Q: The target is a KTSC domain-containing protein from Methyloligella.

Target sequence: MPYVNSGSIVYVEHDAKRSTMEITFRDVGTFTFHGVSEEVYLAFLDAPSQGRFYSDHIRQNYPSTFAGSVIEPMRSVPVFAS

Starting antibody Fv, numbered sequentially along each chain: VH: QVQLQESGPGLVKPSETLSLTCTVSGGSITDKYSGYGWIRQPPGKGLEWIGSIFGNIIKYYNPSLKSRVTISVDTSKNQFSLKMNSMTAADTAVYYCARAERSYVPGSRGKLSTYYAYWGQGTLVTVSS VL: QSALTQPPSVSGAPGQRVAISCTGSSANIGAGNNVHWYQQLPRTAPKLLIYGNNKRPSGVPDRFSGSQSGTSASLVITGLQPEDEADYFCQSADSSLDSRVFGTGTKVTVL

The predicted pose of the binder on its target:
Amino acid sequence: MPYVNSGSIVYVEHDAKRSTMEITFRDVGTFTFHGVSEEVYLAFLDAPSQGRFYSDHIRQNYPSTFAGSVIEPMRSVPVFAS
Amino acid sequence: QVQLQESGPGLVKPSETLSLTCTVSGGSITDKYSGYGWIRQPPGKGLEWIGSIFGNIIKYYNPSLKSRVTISVDTSKNQFSLKMNSMTAADTAVYYCARAERSYVPGSRGKLSTYYAYWGQGTLVTVSS
Amino acid sequence: QSALTQPPSVSGAPGQRVAISCTGSSANIGAGNNVHWYQQLPRTAPKLLIYGNNKRPSGVPDRFSGSQSGTSASLVITGLQPEDEADYFCQSADSSLDSRVFGTGTKVTVL
């Protein structure tokens, strides 16, 4: 999972049925994050800084897939309080 | 039609905690496509965003205030609240609660923008000894 | 300090056209973030006037219009009425501040 600065995220898509969020990073490729709710996706779309939101709430909280490899998160905390 | 009403003390001493509640009627606080927020306005001055909550779980805070602000929800009462620690004279303002909504940004893939569709009347909070 | 700058005041006679600018930067309006506008009548809460750069909510007269270009936005009032005398605020998001931001505000005076 990449570390990003502002402007590194090129595309984001969400599949509600699979609970997957695809993020394409400039000059890197596309990561698929698993277990991502629609509410988290909408929060990402609405964040004043999408790069900050990714770093704080996505990167280390959801397992991802890149080039067929599974990447486990470093921590298991809720992205948002309920 | 959605209506919002702030309630809480009008006077807070320096260093103490402000606690405000917003009661929502005519709409559900649990709607994931709508949110609720707090905005303040010092007397005779402009508007400052404090924070918002969407879907009863997703919280955004103004980073300049984040260390001393908490927004919370009571779904059984259809209310949301603001707690702001360490109040000073600079925090004297009219505090508004508002219902936030999102719109898509034209020509931008995967981006939304938040606006405040309905506002409460506001409540003046004075920080004074 | 303010990420969105507006003129402090503008004025016009009844029936005239006034325009209110909202000047931002590449971190906010220039990043493609929408601009929203609020009207605040004297001693009242703000009221949504324009959202999504140029959309009017139900009940807002069509003499109010919004536009956005580059790093700036504009609110135009045609056929100015006495009841339009109010403060007007633009609002957007700023990626550098990681915050939602309001403009400095403009007082419209009807002569």

A: All structures and binding effects here are computed predictions, not experimental findings.

Q: Heavy-chain Ile57 grazes target Glu39, while light-chain Asp98 hydrogen-bonds to target Ser49 and lies against Arg52. Rate isoleucine 57 to aspartate with aspartate 98 to leucine: helps, hurts, or neutral?

A: It hurts the prediction badly, and no reliable pose emerges. Asp57 may repel Glu39, and leucine cannot make the side-chain hydrogen bond, but either could be responsible.

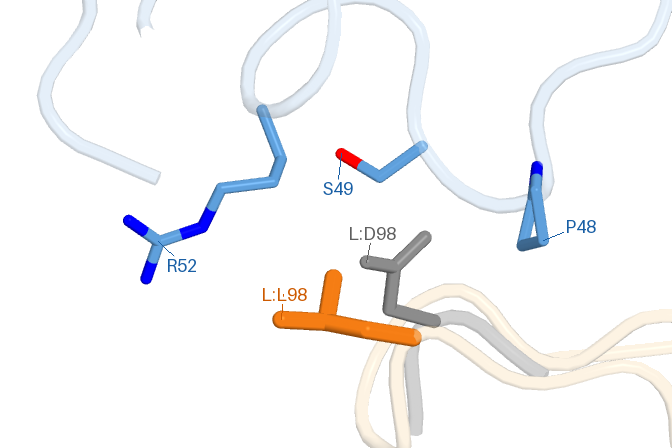
Light-chain aspartate 98 to leucine near target Pro48, Ser49 and Arg52, with old side chains gray, new ones orange and target residues blue. Dashes in these pictures mark polar contacts in a single prediction; the discussion ignores those that don't recur across predictions.

Q: Heavy-chain Tyr33 rests on target Leu42, and Gly55 brushes Glu39. Do tyrosine 33 to histidine and glycine 55 to isoleucine improve recognition?

A: No, predicted recognition worsens sharply. Ile55 meets Glu39, but His33 hardly reaches Leu42, and heavy-chain Tyr60 loses target Ala43. A smaller ring and a crowded glycine site may both disturb the fit.

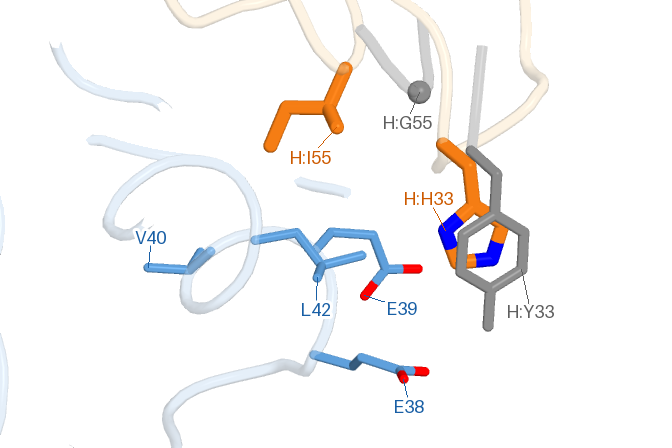
Heavy-chain tyrosine 33 to histidine and glycine 55 to isoleucine near target Glu39 and Leu42.

Q: Heavy-chain Arg102, in CDR-H3, lies on target Leu42 and forms a salt bridge with Asp46. Does arginine 102 to methionine weaken binding?

A: Yes, predicted binding is far weaker, with no dependable pose. Methionine lacks the charge that probably anchors this loop to Asp46.

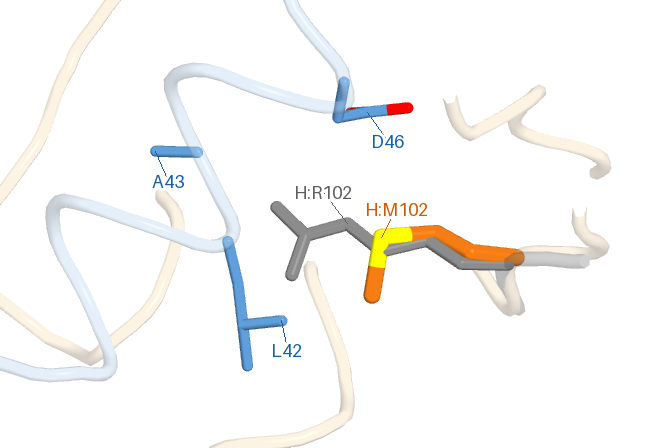
Heavy-chain arginine 102 to methionine near target Leu42 and Asp46.

Q: Light-chain Asp94, in CDR-L3, just reaches target Pro48. Which way does aspartate 94 to phenylalanine shift affinity?

A: Steeply downward, by prediction, and the pose is uncertain. So faint a contact explains little; the ring may distort its own loop.

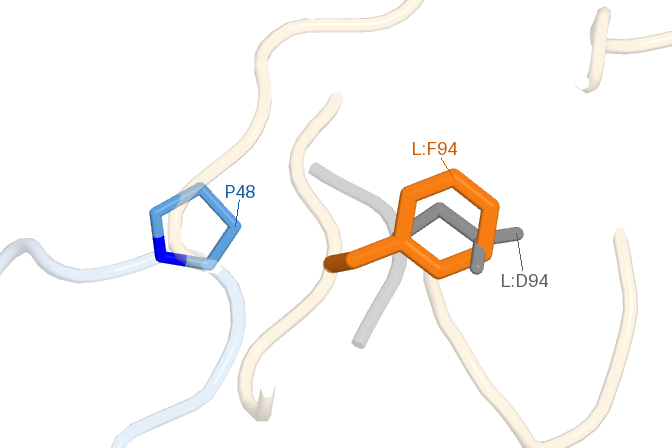
Light-chain aspartate 94 to phenylalanine, overlaid on the earlier pose, near target Pro48.

Q: Heavy-chain Tyr104 has no lasting target contact. How does tyrosine 104 to arginine rate?

A: It helps, according to the prediction, and this variant becomes the running best. Arg104 makes no lasting contact either, so contacts don't explain the gain. Positive charge might suit this acidic surface from a distance.

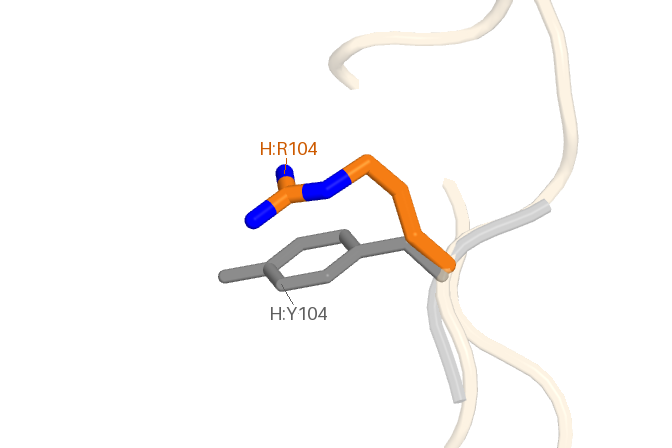
Heavy-chain tyrosine 104 to arginine, with no target residue close enough to draw.

Q: Heavy-chain Arg102 still contacts target Leu42 and Asp46. With Arg104 present, does arginine 102 to methionine improve recognition?

A: No, modelled recognition is much worse. Methionine touches Asp46 but loses the salt bridge and Leu42, and Arg104 apparently cannot compensate.

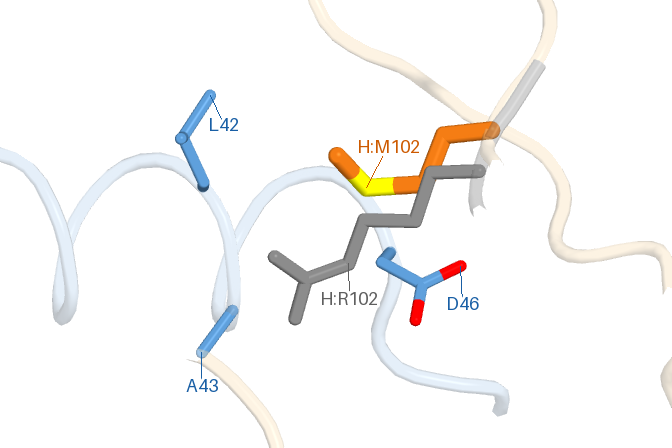
Heavy-chain arginine 102 to methionine beside target Leu42, Ala43 and Asp46.

Q: Heavy-chain Arg109 lies against and hydrogen-bonds to target Tyr11, while the Gly110 backbone bonds to Gln50. Do arginine 109 to proline and glycine 110 to serine make a weaker binder?

A: No, a stronger one is predicted, and both replacements join the running best. Pro109 stays against Tyr11. Ser110 keeps the Gln50 bond, contacts Tyr11 and Val12, and hydrogen-bonds to the Val12 backbone. Proline may stiffen the loop while serine fastens it to the target's strand, though their contributions cannot be separated.

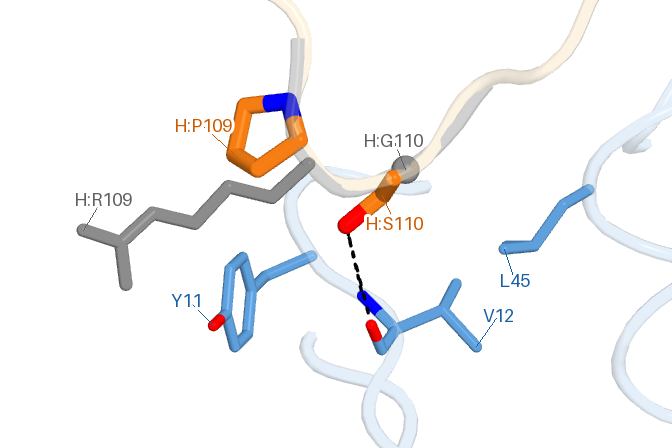
Heavy-chain arginine 109 to proline and glycine 110 to serine near target Tyr11 and Val12.

Q: Heavy-chain Tyr60 hydrogen-bonds to the target's Ala43 backbone and covers Ala43, Ala47 and Pro48. Light-chain Ser95 skims Pro48 and Ser49. Where do tyrosine 60 to leucine and serine 95 to proline move affinity?

A: In neither direction; predicted affinity is about the same, so the running best stays. Leu60 trades the tyrosine's contacts for target Phe53, and Pro95 settles against Ser49. The new packing may offset the lost bond.

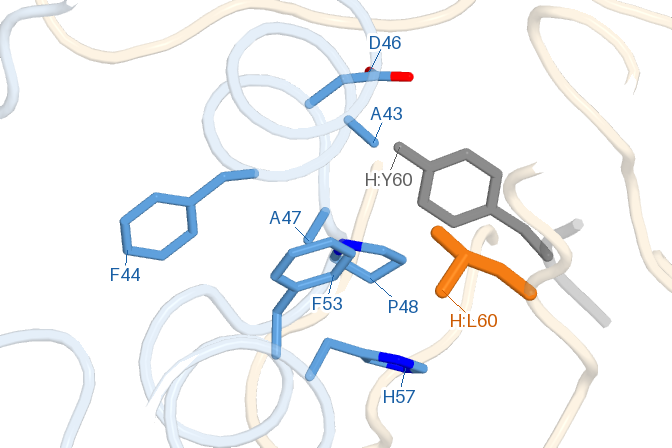
Heavy-chain tyrosine 60 to leucine near target Ala43, Pro48 and Phe53.

Q: Heavy-chain Phe54 grazes target Asp46. Heavy-chain Leu112 rests on Leu45 and Asp46, with a backbone-to-backbone hydrogen bond to Leu45. Rate phenylalanine 54 to valine with leucine 112 to arginine.

A: The pair is predicted to hurt greatly, leaving no trustworthy pose. Arginine puts charge against a hydrophobic patch, and valine may leave a cavity.

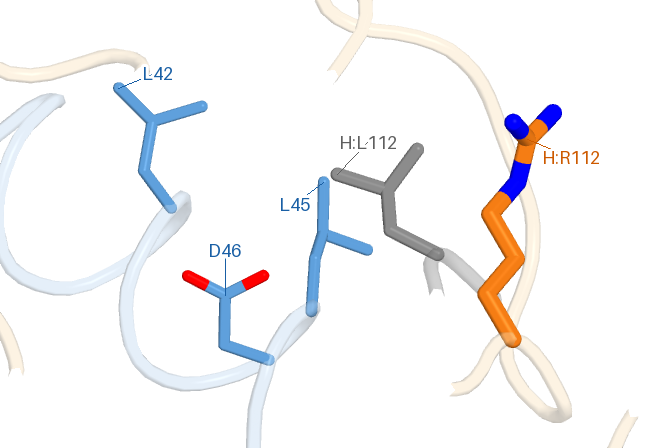
Heavy-chain leucine 112 to arginine near target Leu42, Leu45 and Asp46.

Q: Heavy-chain Phe54 brushes target Asp46, and Tyr60 holds Ala43, Ala47 and Pro48. Does phenylalanine 54 to tyrosine with tyrosine 60 to leucine improve recognition?

A: No, computed recognition is essentially unaffected, and neither replacement is kept. The Tyr54 hydroxyl bonds to Asp46, and Leu60 again moves to Phe53, plausibly an even exchange.

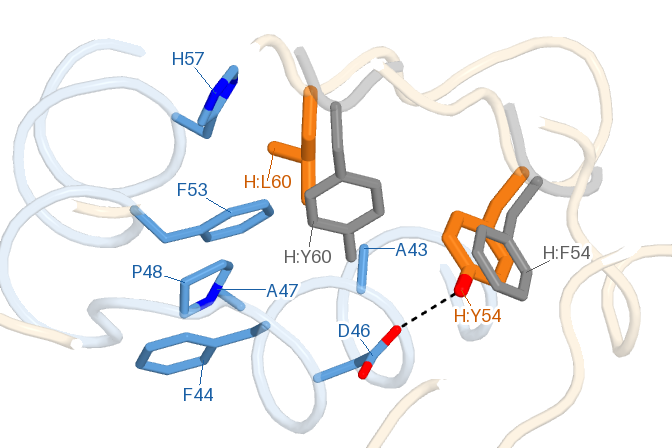
Heavy-chain phenylalanine 54 to tyrosine and tyrosine 60 to leucine near target Ala43, Asp46 and Phe53.

Q: Heavy-chain Thr114 hydrogen-bonds to target Asp46 through backbone and side chain, and light-chain Ser95 skims Pro48 and Ser49. Do threonine 114 to serine and serine 95 to proline weaken binding?

A: No, predicted binding is about unchanged, and the running best stands. Ser114 keeps both bonds, suggesting that the hydroxyl matters more than the methyl. Pro95 remains peripheral.

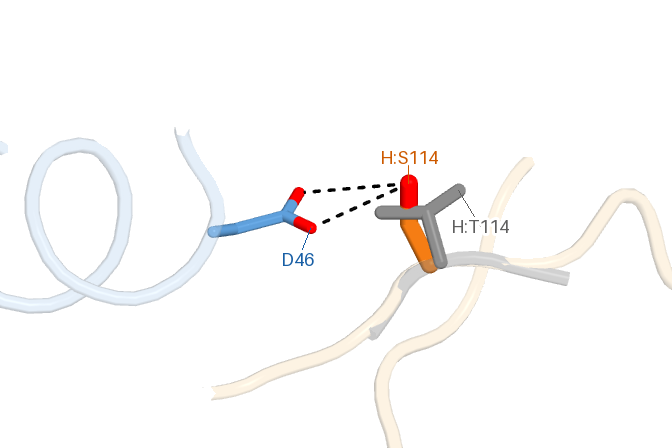
Heavy-chain threonine 114 to serine beside target Asp46.

Q: Heavy-chain Pro109 sits on target Tyr11, and Leu112 on Leu45 and Asp46. Predict how proline 109 to serine with leucine 112 to glutamate shifts affinity.

A: Downward; affinity likely drops a long way. The pose shifts, Ser109 only brushes Val10, Glu112 loses the Leu45 backbone bond, and heavy-chain Ile58 and Tyr60 leave Ala43. Repulsion between Glu112 and target Asp46 could contribute, as could a looser loop.

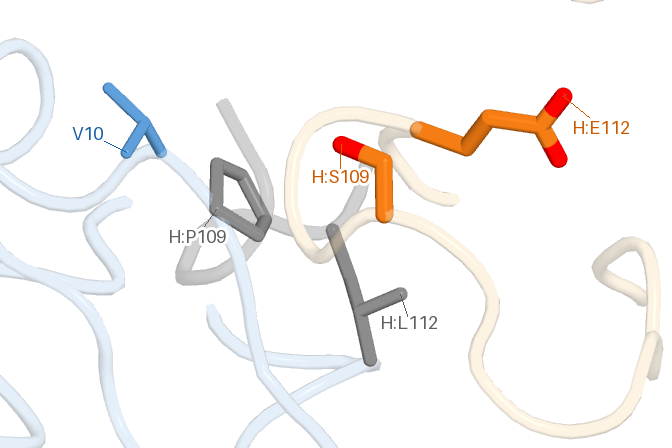
Heavy-chain proline 109 to serine and leucine 112 to glutamate near target Val10, with the old binder overlaid on the new pose.

Q: Heavy-chain Glu101 makes no stable target contact. Does glutamate 101 to aspartate help or hurt?

A: It is neutral in the prediction and is not kept. Aspartate preserves the charge and also stays clear of the target.

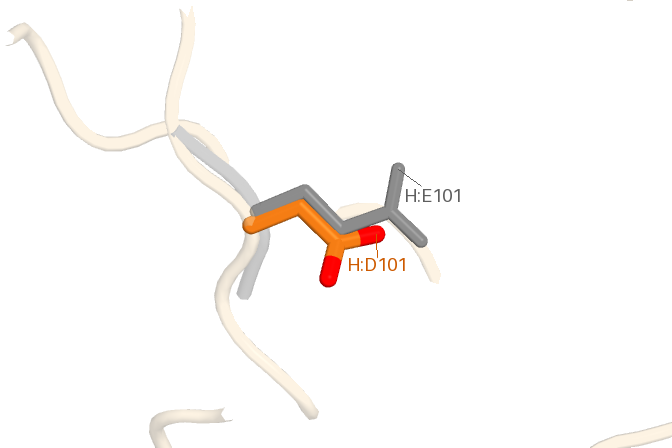
Heavy-chain glutamate 101 to aspartate, with no target residue within drawing range.

Q: Light-chain Ser95 lightly touches target Pro48 and Ser49. Does serine 95 to glycine improve recognition?

A: No, modelled recognition hardly changes, so serine stays. Glycine grazes the same residues, and this side chain seems to contribute little.

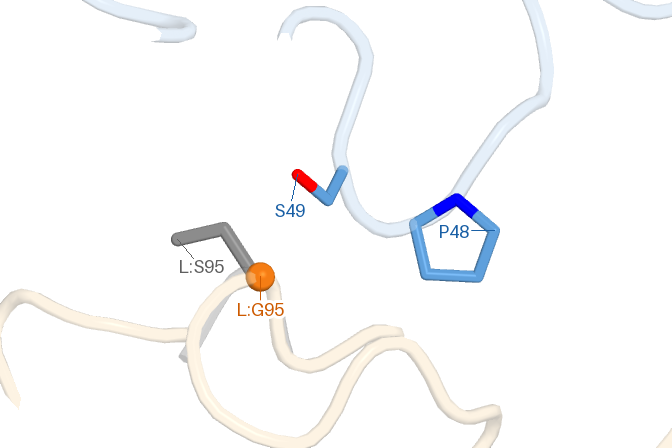
Light-chain serine 95 to glycine near target Pro48 and Ser49.

Q: Heavy-chain Asn56, in CDR-H2, has no persistent target contact. Does asparagine 56 to serine weaken binding?

A: No, expected binding is much the same, and asparagine stays. Serine is likewise small, polar and out of contact.

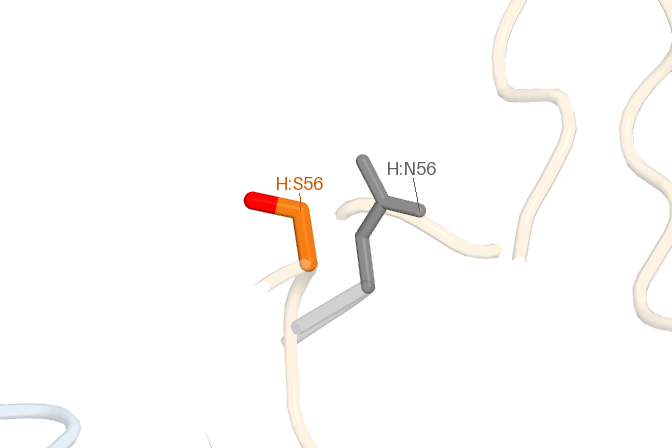
Heavy-chain asparagine 56 to serine, with no target residue near enough to show.

Q: Heavy-chain Ser110 contacts target Tyr11 and bonds to Val12 and Gln50, while Leu112 holds Leu45 and Asp46. Which way do serine 110 to tryptophan and leucine 112 to methionine shift affinity?

A: Downward; predicted affinity is plainly lower. Trp110 spreads across Ile9 to Val12, and Met112 adds Leu42, but the Val12 hydrogen bond disappears. Broader contact may not repay that loss, though methionine could share the blame.

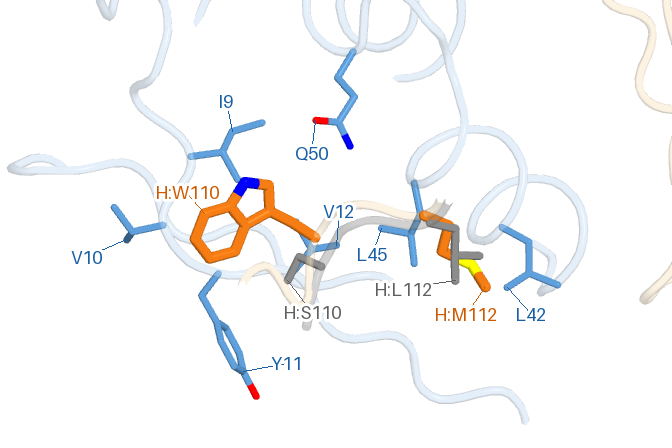
Heavy-chain serine 110 to tryptophan and leucine 112 to methionine near target Tyr11, Val12 and Leu45.

Q: Heavy-chain Arg102 retains target Leu42 and its Asp46 salt bridge. Rate arginine 102 to methionine with Pro109 and Ser110 in place.

A: It hurts the prediction severely. Methionine merely rests on Asp46. Similar losses in three backgrounds suggest that the charge pairing is central.

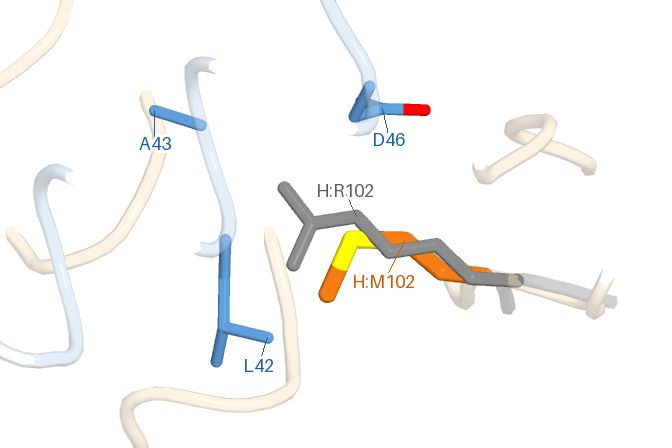
Heavy-chain arginine 102 to methionine alongside target Leu42 and Asp46.

Q: Heavy-chain Lys32 forms a salt bridge with target Glu38 and lies against Glu39, while Ser113 grazes Asp46. Do lysine 32 to glycine and serine 113 to tyrosine improve recognition?

A: No, predicted recognition is far worse. Gly32 scarcely reaches Glu39, and Tyr113 still only grazes Asp46. The lost salt bridge is a plausible cause, though the added bulk may also matter.

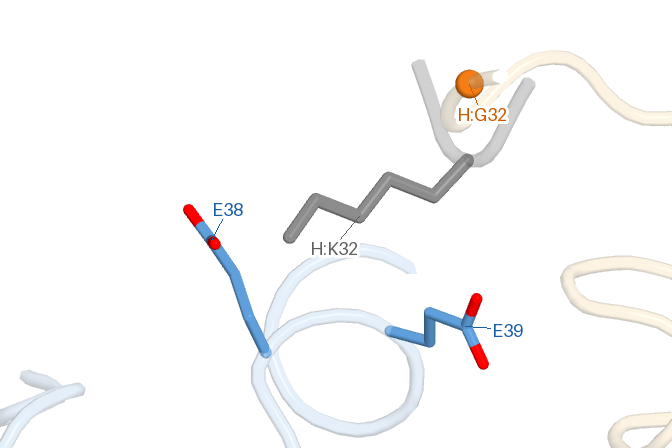
Heavy-chain lysine 32 to glycine near target Glu38 and Glu39.

Q: Which design is best overall?

A: The one carrying heavy-chain tyrosine 104 to arginine, arginine 109 to proline and glycine 110 to serine. It is predicted to be far better than the start, with moderate confidence in its interface.

Final sequences: VH: QVQLQESGPGLVKPSETLSLTCTVSGGSITDKYSGYGWIRQPPGKGLEWIGSIFGNIIKYYNPSLKSRVTISVDTSKNQFSLKMNSMTAADTAVYYCARAERSRVPGSPSKLSTYYAYWGQGTLVTVSS VL: QSALTQPPSVSGAPGQRVAISCTGSSANIGAGNNVHWYQQLPRTAPKLLIYGNNKRPSGVPDRFSGSQSGTSASLVITGLQPEDEADYFCQSADSSLDSRVFGTGTKVTVL

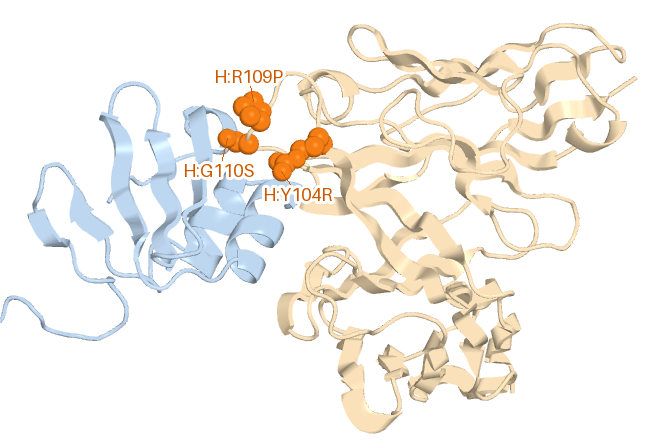
The final complex, with the target pale blue, the binder pale orange and side chains that differ from the start as orange spheres.

Q: What does this target want from a binder?

A: The predictions favor positive and hydrogen-bonding groups around the target's helical Asp46: heavy-chain Arg102 above all, with light-chain Arg100 and a hydroxyl at heavy-chain 114. Along that helix, they favor heavy-chain Lys32 opposite Glu38, Tyr33 on Leu42 and hydrophobic Leu112 on Leu45. At the target's Tyr11 and Val12, compact heavy-chain Pro109 and Ser110 fare best, and light-chain Asp98 suits Ser49 and Arg52. Most of these preferences rest on paired replacements or modelled contacts alone. Heavy-chain Arg104 helps without a lasting contact.

Heavy-chain 56, 60 and 101 and light-chain 95 tolerate the replacements tried. The predictions argue against removing the charge at heavy-chain 102 or placing phenylalanine at light-chain 94, and, less certainly, against charge at heavy-chain 112 or bulk at 110.